# Stepwise mutation of a minibinder against a Knr4/Smi1-like protein

The target was a Knr4/Smi1-like domain-containing protein from Gammaproteobacteria.

Target sequence: MNSIDLFVKNWGSKSVMVPIKDHDIKELESKLNIFVPDSYKYLISTYGLVHTPNVLTKICDLSSELSEVQDFLSLEDIFSLSKLYEMTGMPKGHILFASDCKGNMFCFKLTDCARQKTDVPVWFFDHDLCTVNKVSQSFIGWLEEFNAL

Starting binder: SSIEELFELFDPVLTEEVKEEIKEIIRIYGSFPPEERSEFRKFMAEVLEEAAEELREEGEDEADDDELEELLRELLRRLYEFLLEIKERRQQ

Folding the sequences together gives this model.
């Protein structure tokens, strides 16, 4: 079982898991002129838009400093949310893909998506502080942090 | 995209007051459970598409800053009111 499958097994809600079709992902890539990392593509094309509501409880119980993830954004929402967040001070050049329980965002950098890659760093935008910080060197490594909780 | 073009037109009218209104919308949005956040995102996409179509019909180059500011304030008012409707439903 790979780290992505394990993440979904450990944390994924059972309510709805409708895989995102490959042609919808390619349409997003064309509209944004990017290549999403293969690791992220695997997650959404295998499991869909995963909701992980119990990560927060575990992080709080452990007093962990890991930023919790609650849900993955729909492909349609990526366009509208990105611009809204830029209007409040988020630096340009990011692709939002997931959120925490407070509306902070996990994102990829556009420059890391200029060509097809298996994996890329994960960044976190805190909308209260208006800061962007790298939280993992890779998407797979980021999921492994949740698997280690 | 037409939504990207819409936000570029709003850049000149992003006053500090407008930015604070957007931040308040984000704070309220982030406080909701995932289902309600998804509901808001769907509504926001619909409102943005309506605004973009309105500007296309009027000619984007013909709208002045006052008209753009009014459109932006109306868009933000609709978003804020929708968030409040969700909040009220949760309390019932």
């Amino acid at each position: 079982m790979n780290s992505i499958d394990l993440f979904v097994k450990n944390w994924g809600s059972k309510s709805v898991m409708v895989p995102i079709k490959d042609h919808d992902i390619k349409e997003l890539e064309s509209k944004l002129n990017i290549f999403v990392p293969d690791s992220y593509k695997y997650l959404i094309s295998t499991y869909g838009l995963v909701h992980t509501p119990n990560v927060l409880t575990k992080i709080c119980d452990l007093s962990s400093e890991l930023s919790e993830v609650q849900d993955f954004l729909s492909l349609e929402d990526i366009f509208s949310l990105s611009k809204l967040y830029e209007m409040t001070g988020m630096p340009k050049g990011h692709i939002l893909f997931a959120s925490d329980c407070k509306g902070n965002m996990f994102c990829f950098k556009l420059t890391d998506c200029a060509r097809q890659k298996t994996d890329v760093p994960v960044w976190f935008f805190d909308h209260d502080l208006c800061t962007v910080n790298k939280v993992s060197q890779s998407f797979i490594g980021w999921l492994e942090e949740f698997n280690a909780l | 995209s037409s939504i990207e073009e819409l936000f570029e037109l709003f850049d000149p009218v992003l006053t500090e007051e407008v930015k604070e209104e957007i931040k308040e919308i984000i704070r309220i949005y982030g406080s909701f459970p995932p289902e309600e956040r998804s509901e808001f995102r769907k509504f926001m996409a619909e409102v943005l598409e309506e605004a973009a179509e309105e500007l296309r019909e009027e000619g984007e180059d013909e709208a002045d800053d006052d008209e753009l500011e009014e459109l932006l304030r109306e868009l933000l008012r609709r978003l804020y009111e929708f968030l409040l409707e969700i909040k009220e439903r949760r309390q019932q």

All structures and binding changes here were computed, not measured.

## 1. M44F

The M44F variant was predicted to bind far more avidly than the starting design, and became the reference. On binder helix 3, methionine had rested against the target's helical residues S80, L81 and L84. Phenylalanine kept S80 and L84, while binder R37 gained a hydrogen bond to target Q70. A rigid ring probably suited this partly hydrophobic surface better than a flexible chain.

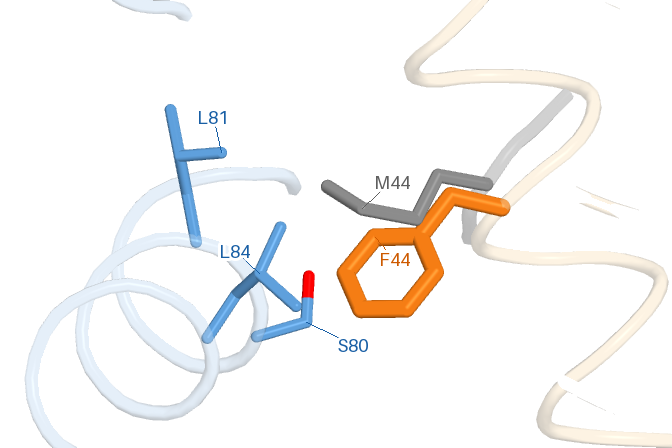
M44F beside target S80, L81 and L84, with the old side chain gray, the new one orange and target residues blue. Each close-up shows one of several predicted models, with close polar atoms joined by dashes; the text counts only contacts that most of the models share.

## 2. I26H

The short version for I26H: much worse predicted binding. Isoleucine on helix 2 had nestled among target L84, Y85, T88 and H127. With histidine, the binder could not be placed reliably, so there were no new contacts to interpret. Plausibly the polar ring was a poor match in both shape and chemistry.

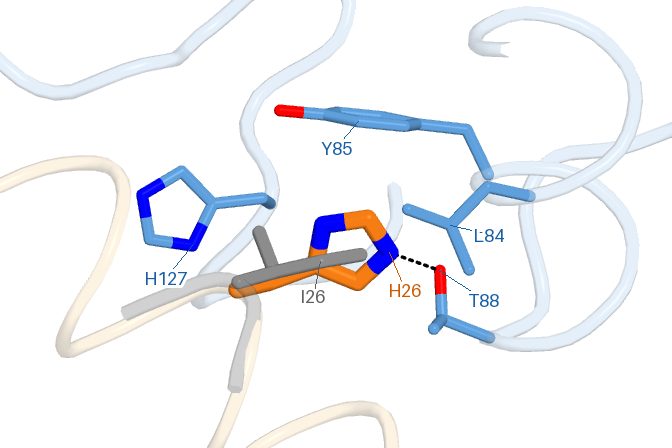
I26H with target L84, Y85, T88 and H127.

## 3. E4V

Benchmarked against the reference, E4V ranked far lower for predicted binding. This helix 1 position traded target F79 for K83 as the whole binder shifted. Binder I3, R27 and Y29 found new partners, but F7, L14 and I22 lost target K83, M87 and L84, respectively. The setback may have reflected the altered pose more than valine itself.

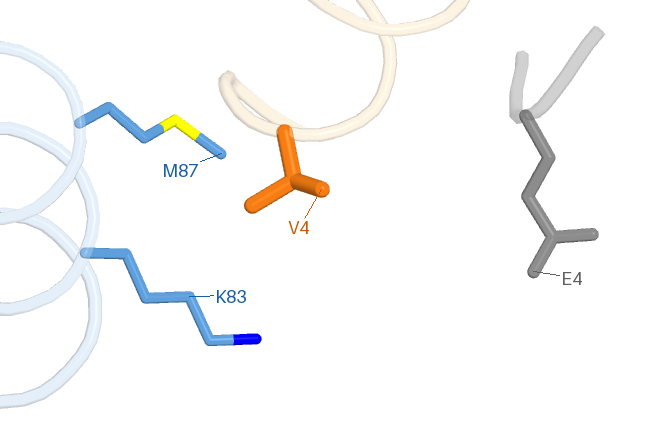
E4V near target K83 and M87, with the old binder laid onto the new pose.

## 4. A45R

A45R was expected to bind far more avidly than the reference, and replaced it, carrying F44 along. Alanine on helix 3 had made no lasting contact, whereas arginine formed salt bridges with target E76 and D77. Binder Y29 and R41 also picked up target L81 and L73. The long, positive side chain apparently exploited an acidic patch beyond alanine's reach.

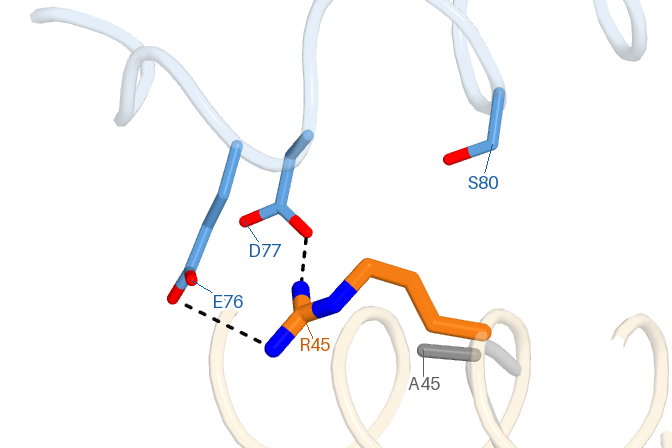
A45R with target E76, D77 and S80.

## 5. F44M

For the reversion F44M, the prediction was much worse binding. Methionine regained target L81 alongside S80 and L84, while binder R41 lost target L73. The ring was thus favored with or without R45, suggesting that quality of fit mattered more than touching an extra neighbor.

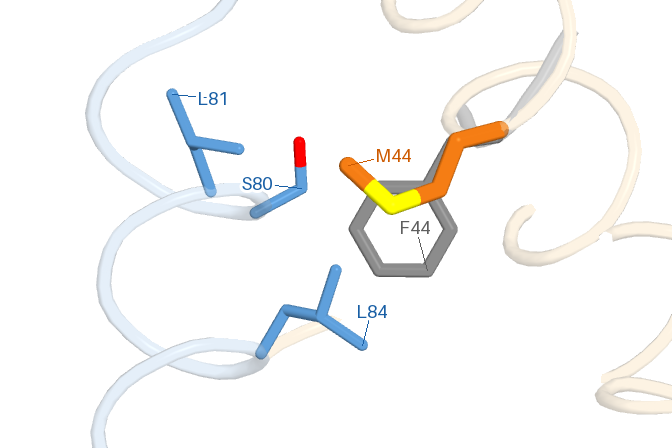
F44M beside target S80, L81 and L84.

## 6. S38R

Set against the reference, S38R ranked about equally for predicted binding and was not kept. Serine on helix 3 had no consistent partner, and arginine only grazed H51 in a target loop. Unlike R45, it formed no salt bridge, which may be why the charge added little.

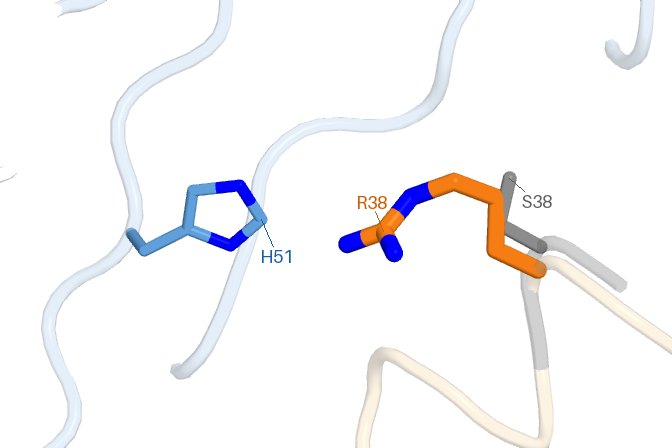
S38R near target H51.

## 7. Y29W

The Y29W variant was modelled as binding far less avidly than the reference. Tyrosine on helix 2 had leaned on target L81, but tryptophan met M105 instead. Binder I26 lost target T88, P34 lost D71, and R45 lost its salt bridge to E76. The larger ring seemed to unsettle both helices 2 and 3.

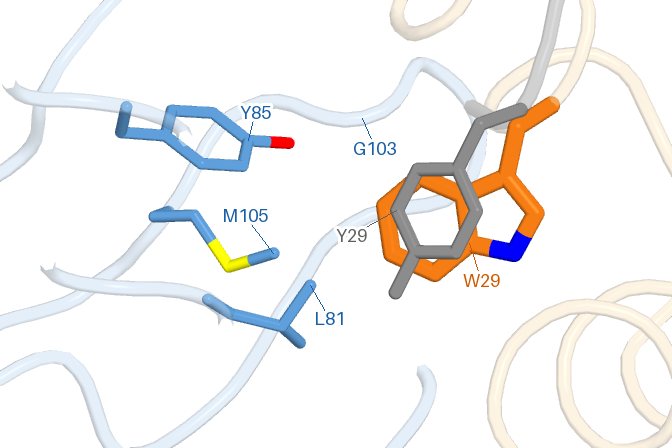
Y29W among target L81, Y85, G103 and M105.

## 8. E4V

The short version for E4V, now in a binder carrying R45: likely no change in binding, so E4 stayed. Valine touched target F79 just as glutamate had. The shift seen in step 3 did not recur, so that loss may have depended on the background or on an uncertain pose.

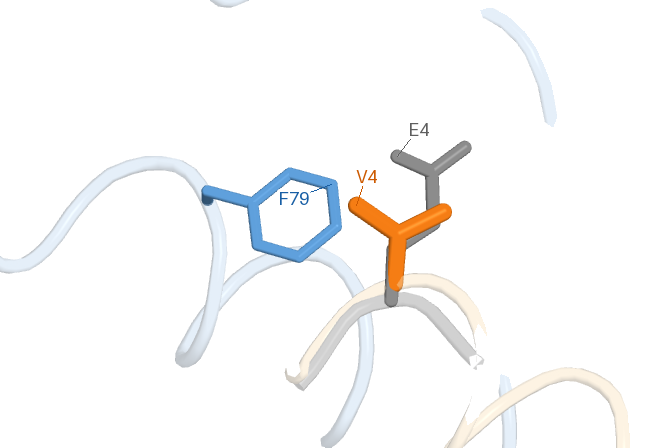
E4V beside target F79.

## 9. F7I

Compared with the reference, F7I ranked far lower for predicted binding. Both side chains lay against target K83 and M87 from helix 1, so the contacts did not explain the drop. Perhaps the flat ring covered those long side chains better than a branched one could.

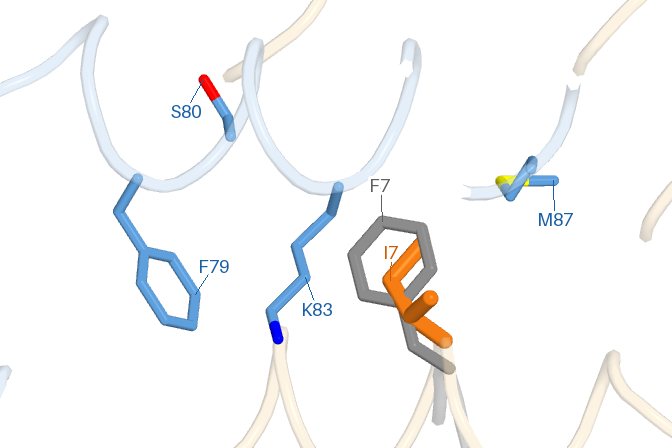
F7I with target F79, S80, K83 and M87.

## 10. I22A

I22A was predicted to bind more avidly than the reference, and was carried forward with F44 and R45. Isoleucine on helix 2 had touched target L84, M87 and T88, while alanine kept only M87. However, binder K19 now reached T88, F40 reached L84, and D11 formed a salt bridge with target K92. Removing bulk probably let the surrounding residues settle against the target.

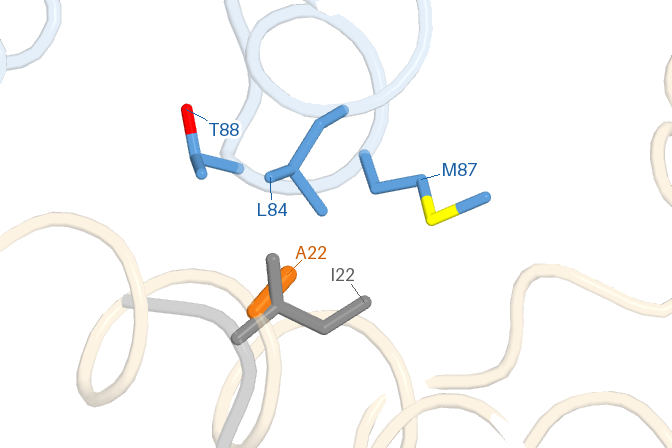
I22A with target L84, M87 and T88.

## 11. R45K

For R45K, the outlook was much worse predicted binding. Arginine had bridged target E76 and D77, but lysine held no stable contact despite carrying the same charge. Arginine's extra reach and broad guanidinium group, which can donate hydrogen bonds in several directions, were the likely difference.

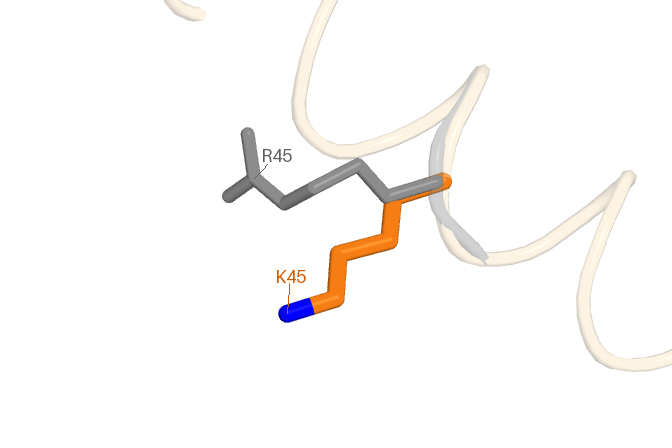
R45K, with the old binder laid onto the new pose and no target residue close enough to draw.

## 12. L76S

Benchmarked against the reference, L76S ranked lower for predicted binding. Leucine on helix 4 had only brushed target L84 and M87, and serine had no regular partner. Binder F7 lost target M87, K19 lost T88, and R37 lost a hydrogen bond to S99. These scattered losses suggested that leucine helped support the binder's contact face from behind.

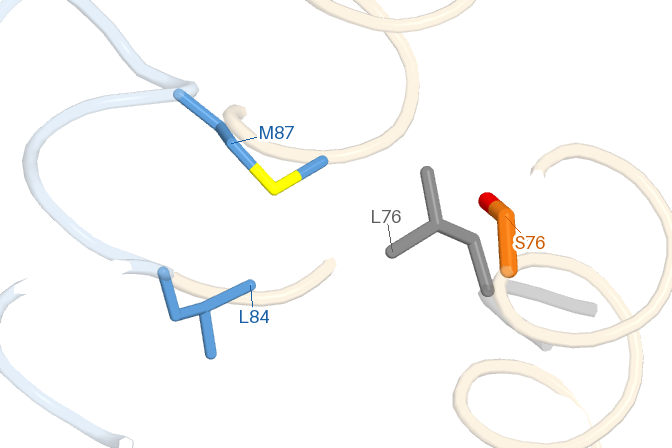
L76S near target L84 and M87.

## 13. R37F

The R37F variant was expected to bind far less avidly than the reference. From helix 3, arginine had made a salt bridge with target D71 and hydrogen bonds to Q70, S99 and the backbone of D100. Phenylalanine merely skimmed D71 and S99, and binder Y29 and R41 lost target L81 and L73. A nonpolar ring could not replace those bonds, which probably accounted for the loss.

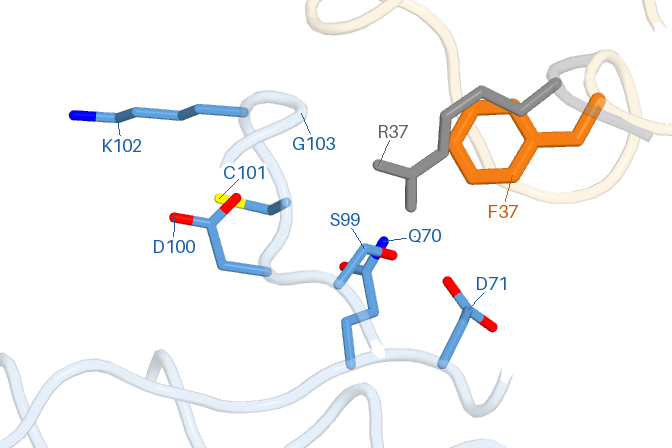
R37F with target Q70, D71, S99 and D100.

## 14. I26M

The short version for I26M: much worse binding in the prediction. Methionine retained target Y85, T88 and H127 but let go of L84, and binder K19 lost T88. Together with step 2, this suggested that the site wanted isoleucine's compact, branched shape, with hydrophobicity alone being insufficient.

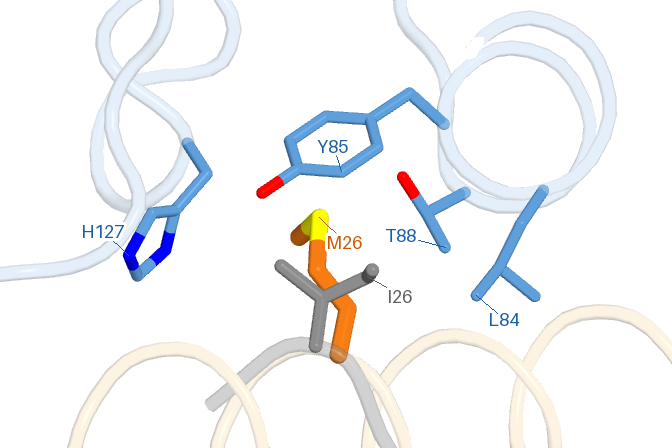
I26M among target L84, Y85, T88 and H127.

## 15. I25V

Next to the reference, I25V ranked about the same for predicted binding and was not adopted. Either side chain on helix 2 made only glancing contact with target L84, so trimming a methyl group presumably removed little useful surface.

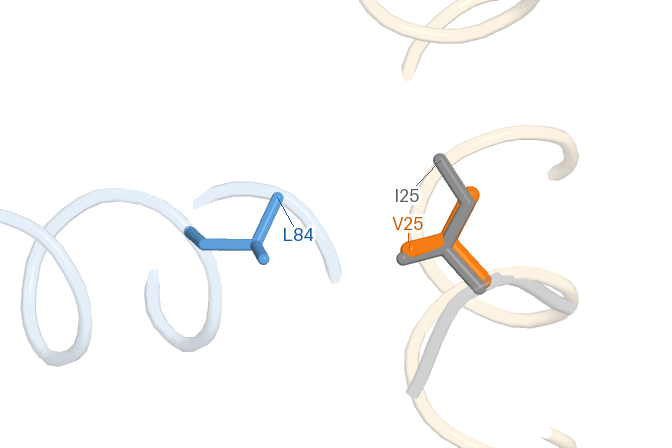
I25V near target L84.

## 16. E4W

E4W was predicted to bind about as well as the reference, which kept E4. Tryptophan met target F79, as glutamate had, without gaining other partners. With R45 present, acidic, branched and aromatic side chains had all performed alike here, suggesting a permissive edge of the interface.

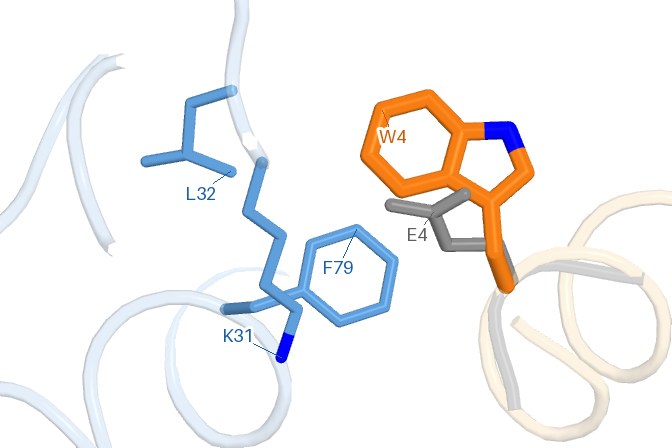
E4W with target K31, L32 and F79.

## 17. R41N

For R41N, the verdict was likely no change in binding, and R41 stayed. Arginine on helix 3 had touched target L73 and L81 and formed a salt bridge with D77. Asparagine hydrogen-bonded to D77 and kept L81. Binder A22 gained target T88, but Y29 lost L81 and R37 lost its bonds to Q70 and D71. The tie despite these losses was not fully explained, though a neutral partner for D77 seemed adequate.

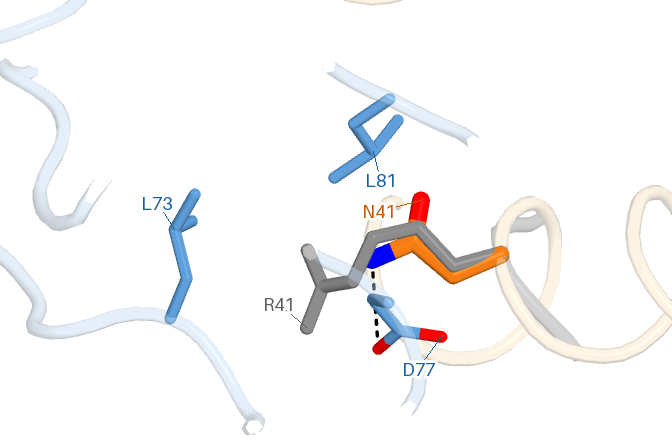
R41N with target L73, D77 and L81.

## 18. R41V

Benchmarked against the reference, R41V ranked lower for predicted binding. Valine touched target D77 and L81 but made no polar bond. Binder A22 and I25 gained target T88 and L84, while P34 lost Q70 and R37 again lost its bonds to Q70 and D71. Since asparagine had tolerated similar disruption at R37, the missing bond to D77 was a plausible cause.

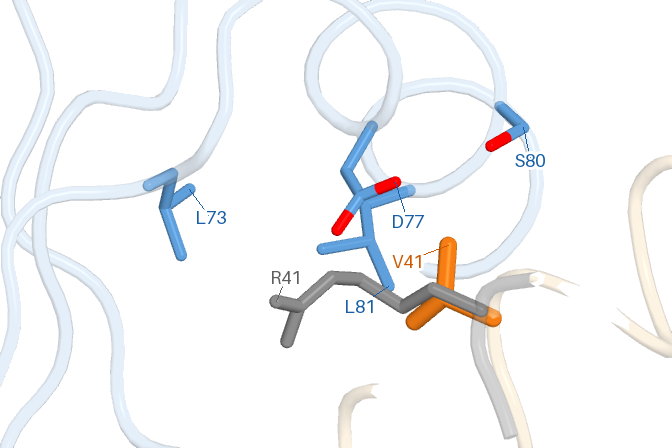
R41V with target L73, D77, S80 and L81.

## What the predictions favored

The best design was the reference from step 10, combining M44F, A45R and I22A. Its interface was modelled with confidence, and its predicted binding was far better than the starting design's.

Final binder: SSIEELFELFDPVLTEEVKEEAKEIIRIYGSFPPEERSEFRKFFREVLEEAAEELREEGEDEADDDELEELLRELLRRLYEFLLEIKERRQQ

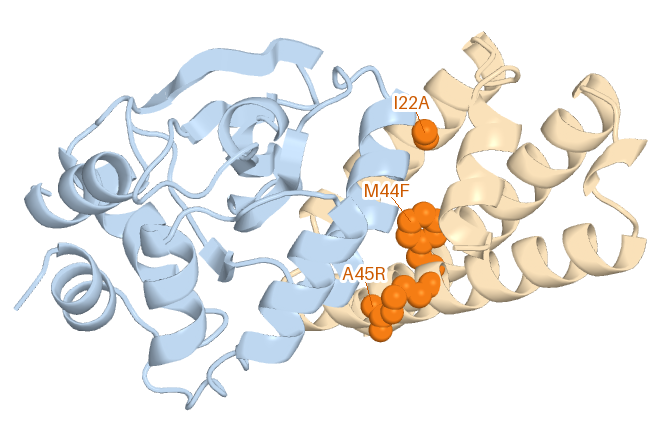
The final complex, with the target pale blue, the binder pale orange and side chains that differ from the start as orange spheres.

On the target's helical surface from F79 to T88, the predictions favored well-fitted hydrophobic side chains: phenylalanine at binder positions 7 and 44, isoleucine at 26, tyrosine over tryptophan at 29, and a small alanine at 22. Leucine at 76 appeared to support that face.

At the target's acidic residues, they favored arginine at binder position 45 for E76 and D77, arginine at 37 for D71 and its polar neighbors, and a hydrogen-bond donor at 41 for D77. Binder positions 25 and 38 offered no gain with the mutations tried, nor did position 4.

The changes to avoid, by these predictions, were nonpolar residues at binder positions 37 and 41, extra bulk at 22 and 29, polar replacements at 26 and 76, and seemingly conservative swaps at key positions, such as F7I, I26M and R45K.